# Nanobody mutations against a bacterial HEPN domain-containing protein

How can one small binder satisfy a surface that is part greasy, part polar and part charged? The site on this bacterial HEPN domain-containing protein spans helices and loops, mixing hydrophobic side chains with serines, exposed backbone and basic residues. A nanobody has to cover the first kind while finding partners for the polar groups it takes out of water.

Target sequence: MPANLLIVKAKRFIQSANVLEKDGDYDSAASRLYYAMFFIAQVLLDTKSIAYSSHKAVISGFGQHFVKTGEFDPRFHRALISGFGRRQLGDYAVESGLQRSDIEAMRKDVEAFLASAQEWVKQAS

Starting nanobody: QWQLVESGGGLVQAGGSLRLSCTASGFTISDFFLGWYRQTAGNEREWVAWIVDEEFPAYADSVKGRFTISRDNAKNTVYLQMNSLKPEDTAVYYCAAYDDDDENGKDTFYWGQGTPVTVSS

Every structure here is computed, and every verdict on binding comes from a prediction about the interface, not a measurement. Numbering runs sequentially along each chain, without an antibody scheme, and residues belong to the nanobody unless marked as the target's. Each step tests a mutation against the parent sequence, meaning the best design so far.

Step 1. Q: Would Phe33Tyr, in CDR1, tighten or loosen the predicted grip on the target? A: Loosen it, so Phe33 stays. Phenylalanine rests against target Lys56 and Ile59. Tyrosine keeps both contacts, reaches target Phe84, and hydrogen-bonds to target Ser60 and the target backbone at Lys56 and Ser60. Elsewhere, Glu55 gains a salt bridge to target Lys68, while Asp102 leaves target Ala57. Accommodating the hydroxyl may cost more than its bonds repay.

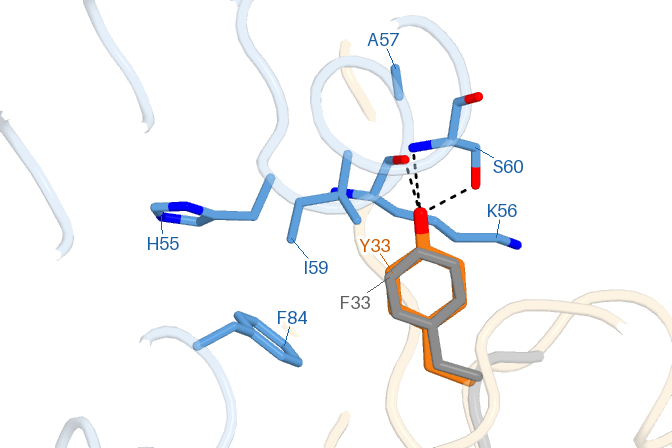
Phe33Tyr, with the old side chain gray, the new one orange, and target residues including Lys56, Ile59, Ser60 and Phe84 blue. Each close-up shows one of several predicted models, with close polar atoms joined by dashes; the text counts only contacts that most of the models share.

Step 2. Q: Does predicted binding survive Phe32Lys, in CDR1, intact? A: Yes, and it improves, so Lys32 joins the parent sequence. Both side chains only graze target Lys56. Glu44 loses contact with target Ser96, and Glu55 pairs with target Lys68. That salt bridge also appears in step 1, so the contacts do not clearly explain the gain.

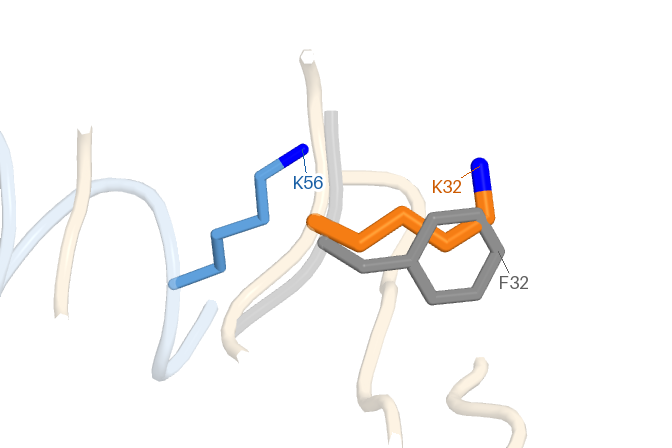
Phe32Lys beside target Lys56.

Step 3. Q: How does Phe33Ile stack up against the parent sequence on predicted binding? A: Far behind it. Phe33 lies against target Lys56 and Ile59, whereas the isoleucine variant cannot be placed reliably on the target. A branched aliphatic group may be a poor substitute for the flat ring, although both are hydrophobic.

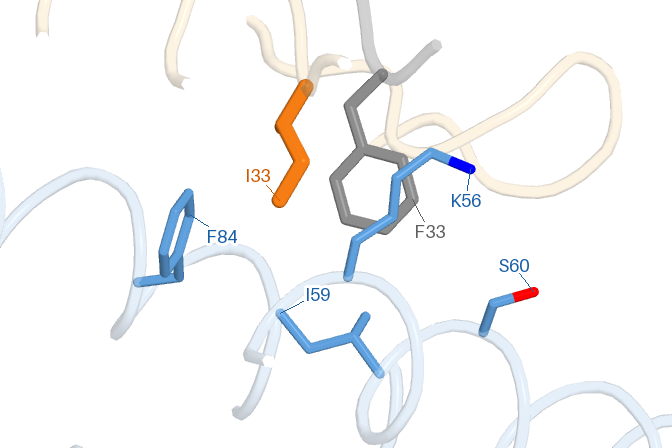
Phe33Ile with target Lys56, Ile59, Ser60 and Phe84.

Step 4. Q: Is predicted binding increased, decreased or unchanged by Asp102Thr, in CDR3? A: Decreased. Aspartate nestles against target Tyr52, Ser54 and Ala57, hydrogen-bonding to target Ser54 and the target backbone at Ser53 and Ser54. Threonine makes no lasting contact, which probably accounts for the decline. Asp53 also loses its hydrogen bond to target Ser60, while Asp107 gains a salt bridge to target Arg87.

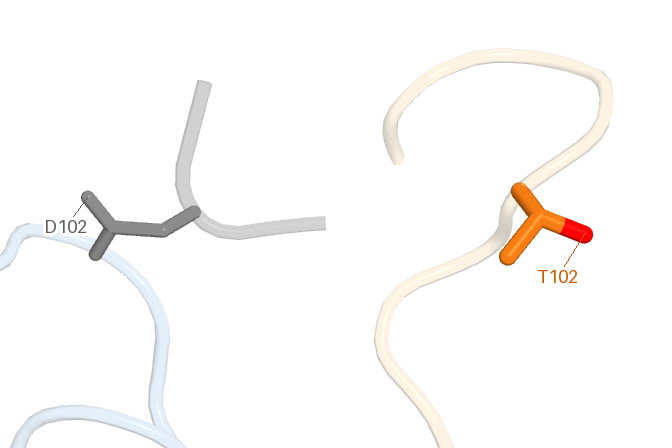
Asp102Thr, with the old binder laid onto the new pose.

Step 5. Q: Is Tyr98Ser, in CDR3, a gain, a loss or neutral for modelled binding? A: A large loss. The tyrosine leans on target His55 and Phe84, and with serine no dependable bound arrangement emerges. The small side chain presumably cannot fill the space the ring occupies.

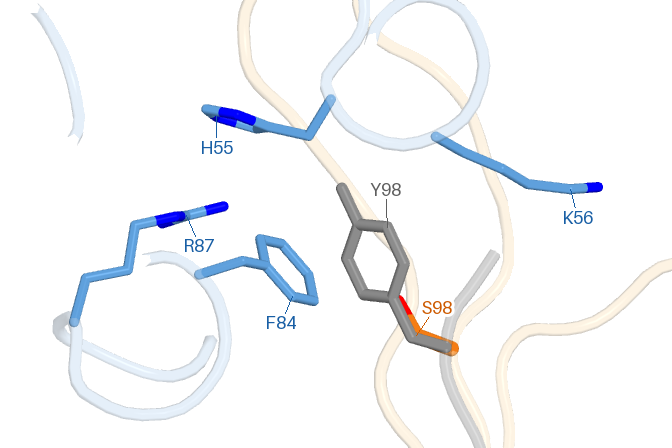
Tyr98Ser laid onto the earlier design's pose, with target His55, Lys56, Phe84 and Arg87.

Step 6. Q: Would Asp100Gln, in CDR3, tighten or loosen the modelled grip? A: Loosen it. Glutamine preserves aspartate's hydrogen bonds to the target backbone at His55 and Lys56, but gives up the bond to target Ser54 and the packing against target Lys56, which Tyr98 now touches. Asp102 also loses its hold on target Ser54, and this knock-on effect may be the main cost.

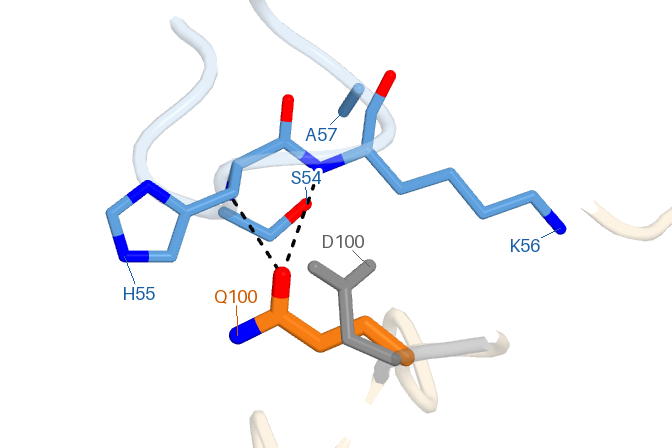
Asp100Gln with target Ser54, His55, Lys56 and Ala57.

Step 7. Q: Does predicted binding survive Val52Ile, in CDR2, intact? A: No, it weakens sharply. Valine sits against target Ile59 and Ile81, while the isoleucine variant yields no trustworthy model of the complex. This hydrophobic spot may be too snug for even one more carbon.

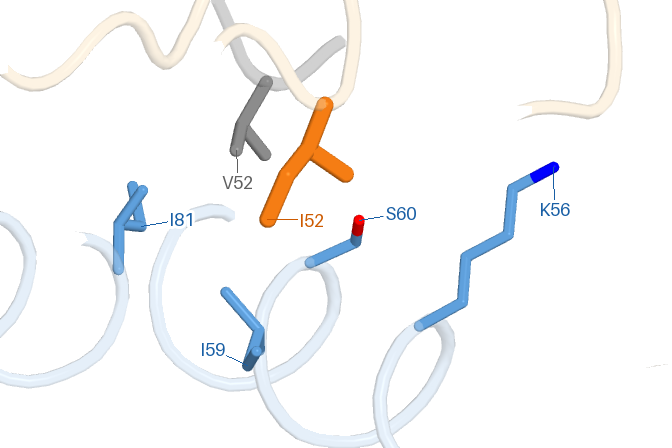
Val52Ile with target Lys56, Ile59, Ser60 and Ile81.

Step 8. Q: How does Phe33Trp compare with the parent sequence on computed binding? A: It falls behind. Tryptophan retains the contacts with target Lys56 and Ile59 and adds target Phe84. Taken with tyrosine and isoleucine, this suggests that the position suits a ring of phenylalanine's size and no larger.

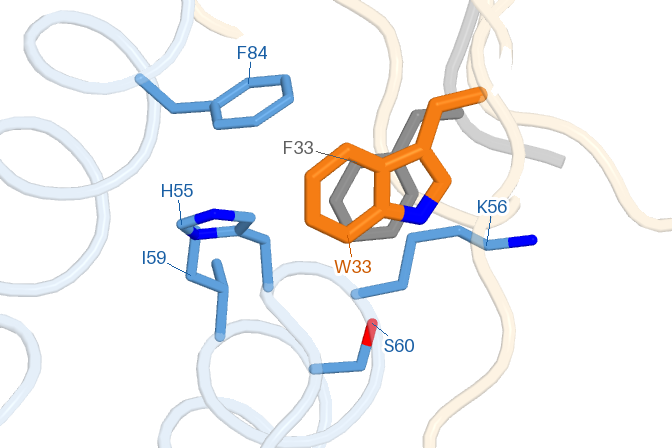
Phe33Trp with target Lys56, Ile59, Ser60 and Phe84.

Step 9. Q: Does Asp101Asn, in CDR3, leave expected binding increased, decreased or unchanged? A: Greatly decreased. Aspartate only brushes target Ser54, and asparagine has no steady partner, so direct contacts explain little. However, neighbouring Asp102 loses its hydrogen bonds to the side chain and backbone of target Ser54. Asp101 may help hold the loop in shape.

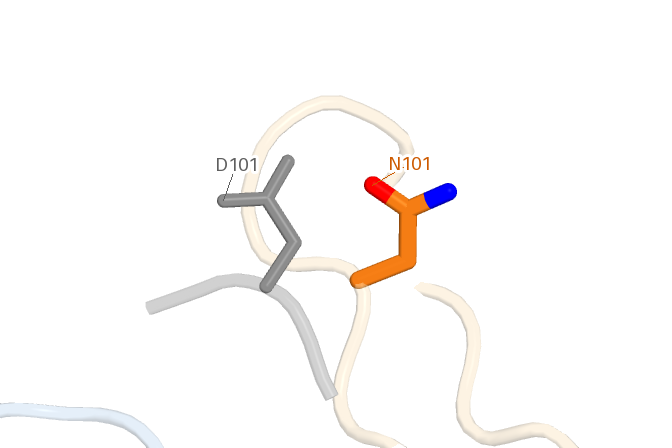
Asp101Asn, with no target residue close enough to draw.

Step 10. Q: Should Tyr98Asn be labelled a gain, a loss or neutral for predicted binding? A: A large loss. Asparagine still meets target Phe84 but no longer target His55. Asp99 loses its salt bridge to target Lys56, and Asp53 and Asp100 lose hydrogen bonds to target Ser60 and Ser54, respectively. New contacts from Glu44 and Arg45 to target Gly97, and from Asp100 to target His55, do not compensate. The ring plausibly braces the surrounding polar network.

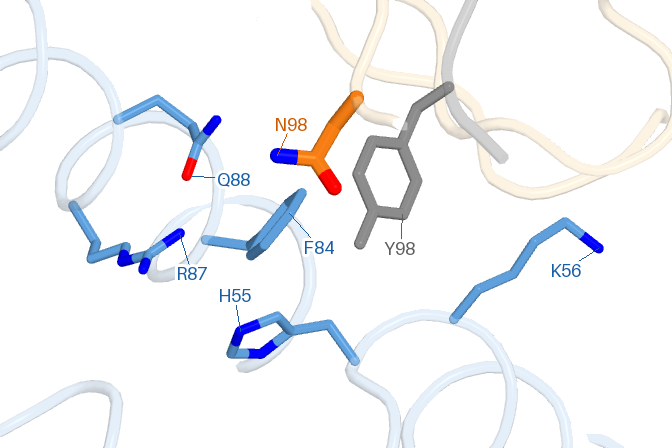
Tyr98Asn with target His55, Lys56, Phe84, Arg87 and Gln88.

Step 11. Q: Would Phe109Tyr, in CDR3, tighten or loosen the predicted grip? A: Tighten it, and Tyr109 is carried forward. The ring stays against target Leu89, and tyrosine adds a hydrogen bond to target Arg87. A hydroxyl suits this border between greasy and charged groups, though the new bond need not be the whole explanation.

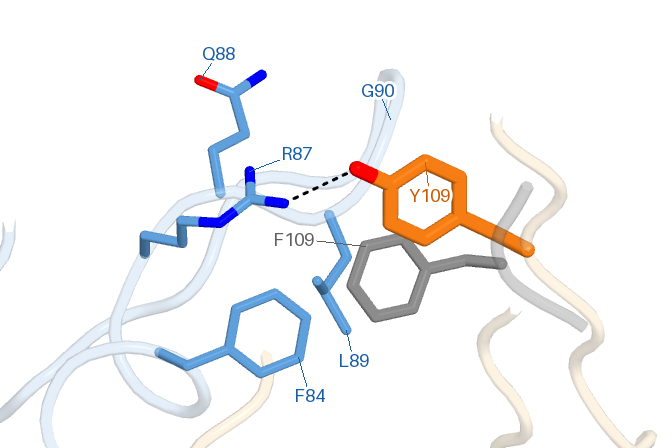
Phe109Tyr with target Arg87, Gln88, Leu89 and Gly90.

Step 12. Q: Does modelled binding survive Tyr109Val intact? A: Yes, about intact, but without a gain the parent sequence keeps tyrosine. Valine drops the bond to target Arg87, holds target Leu89 and adds target Gly90. Tyr98 meanwhile trades target His55 for target Leu89. Extra packing along this target loop may offset the missing hydrogen bond.

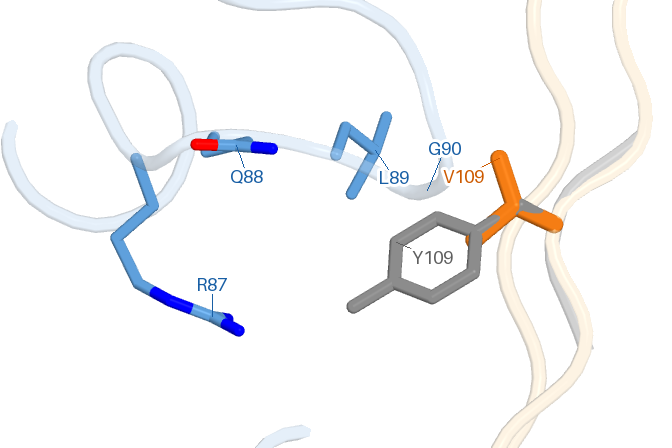
Tyr109Val with target Arg87, Gln88, Leu89 and Gly90.

Step 13. Q: Where does Asp100Thr stand against the parent sequence on predicted binding? A: Far behind it. Aspartate bonds to target Ser54 and the target backbone at His55 and Lys56, whereas the threonine variant finds no convincing placement. Its short, branched side chain may be unable to reach that backbone as aspartate and glutamine do.

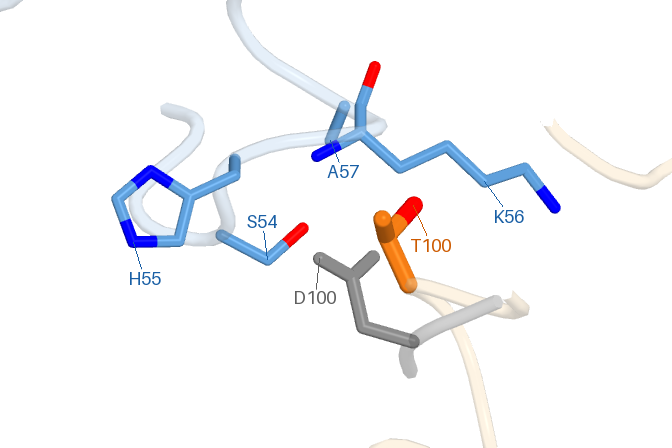
Asp100Thr laid onto the earlier design's pose, with target Ser54, His55, Lys56 and Ala57.

Step 14. Q: With Tyr109 now present, is computed binding increased, decreased or unchanged by Asp100Gln? A: Roughly unchanged, and Asp100 stays. Glutamine again keeps the backbone bonds and loses the bond to target Ser54, but now lies against target Ser54, His55 and Lys56. Phe33 and Tyr98 shift their contacts too. Asp102 lets go of target Tyr52 and Ser53 yet keeps target Ser54, which may explain the milder result than in step 6.

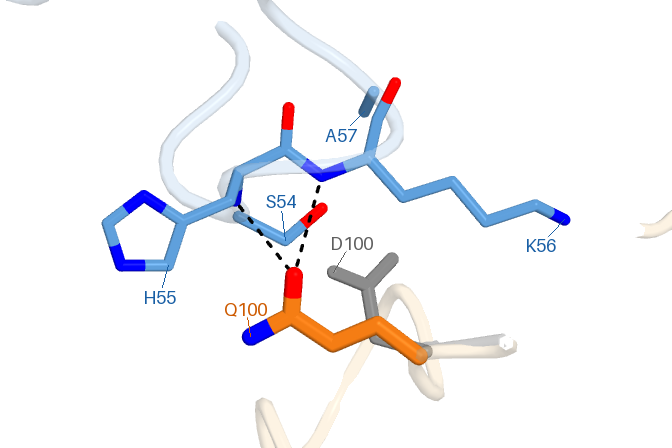
Asp100Gln with target Ser54, His55, Lys56 and Ala57.

Step 15. Q: Does Asp102Ser count as a gain, a loss or neutral for predicted binding? A: A loss. Serine merely skims target Ser53, Ser54 and Ala57, without aspartate's hydrogen bonds, and Phe56 loses contact with target Val67. As with threonine, a hydroxyl seems unable to replace the carboxylate, which reaches farther and can accept several bonds at once.

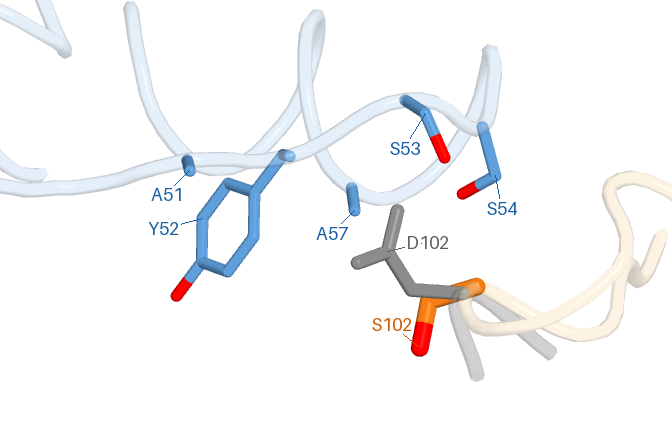
Asp102Ser with target Tyr52, Ser53, Ser54 and Ala57.

Step 16. Q: Would Asp107Glu, in CDR3, tighten or loosen the expected grip? A: Tighten it, so Glu107 enters the parent sequence. Aspartate has no consistent target partner in the parent sequence, while glutamate forms a salt bridge with target Arg87. The extra methylene probably brings the same charge within easier reach. Phe33 also gains contact with target Ser60.

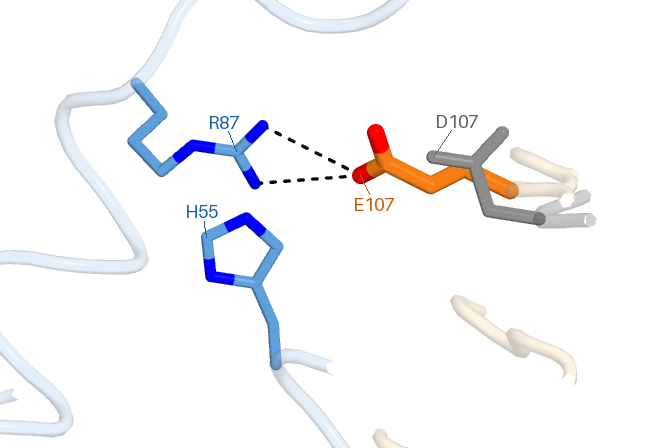
Asp107Glu with target His55 and Arg87.

Step 17. Q: Does predicted binding survive Glu55Asp, in CDR2, intact? A: Yes, essentially intact, and Glu55 is retained. Either acid touches target Lys68 and forms a salt bridge with it. The flexible lysine can presumably adjust to both lengths.

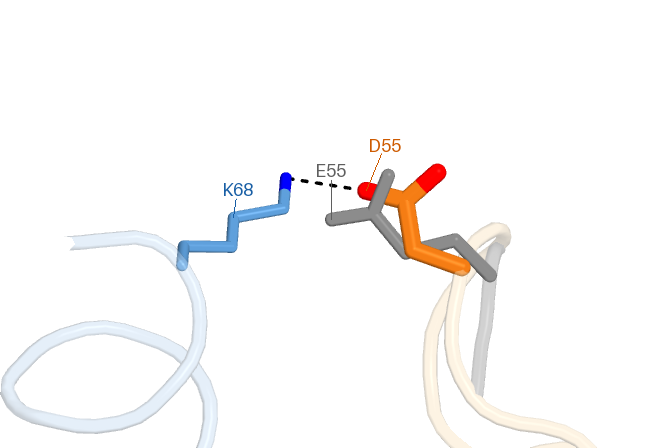
Glu55Asp beside target Lys68.

The best design overall is Phe32Lys+Phe109Tyr+Asp107Glu. Its predicted binding is far better than that of the start, and its interface is modelled with confidence.

Final nanobody: QWQLVESGGGLVQAGGSLRLSCTASGFTISDKFLGWYRQTAGNEREWVAWIVDEEFPAYADSVKGRFTISRDNAKNTVYLQMNSLKPEDTAVYYCAAYDDDDENGKETYYWGQGTPVTVSS

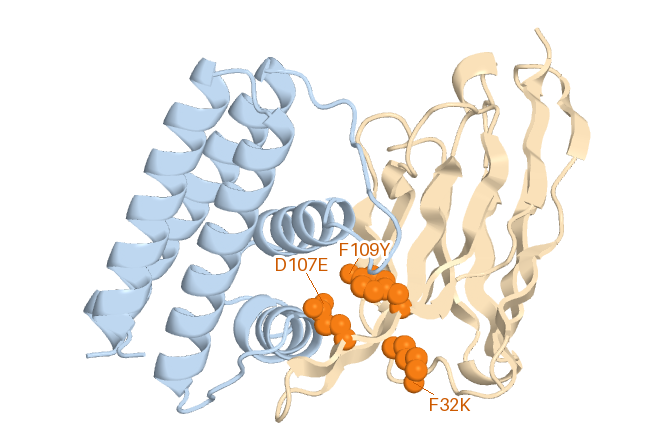
The whole final complex, with the target pale blue, the binder pale orange, and the side chains that differ from the start as orange spheres.

What, then, does this target want? At the hydrophobic centre, around target Ile59, Ile81 and Phe84, the predictions favor an exact fit: phenylalanine at binder position 33, valine at 52 and the tyrosine ring at 98. Tyr37, Trp47 and Trp50 extend this surface in the model, although no step tests them.

Along the target stretch from Ser53 to Lys56, the predictions favor an acidic CDR3, with Asp100 and Asp102 supplying hydrogen bonds, Asp99 pairing with target Lys56, and Asp101 apparently supporting the loop. Near target Arg87 and Leu89, they favor glutamate at binder position 107 and tyrosine or valine at 109. Either acid serves at binder position 55, and lysine is preferred to phenylalanine at 32 for reasons that remain unclear.

The predictions argue against enlarging binder residue 33 or 52, removing the ring at 33 or 98, neutralizing Asp101, or putting a short hydroxyl side chain at 100 or 102.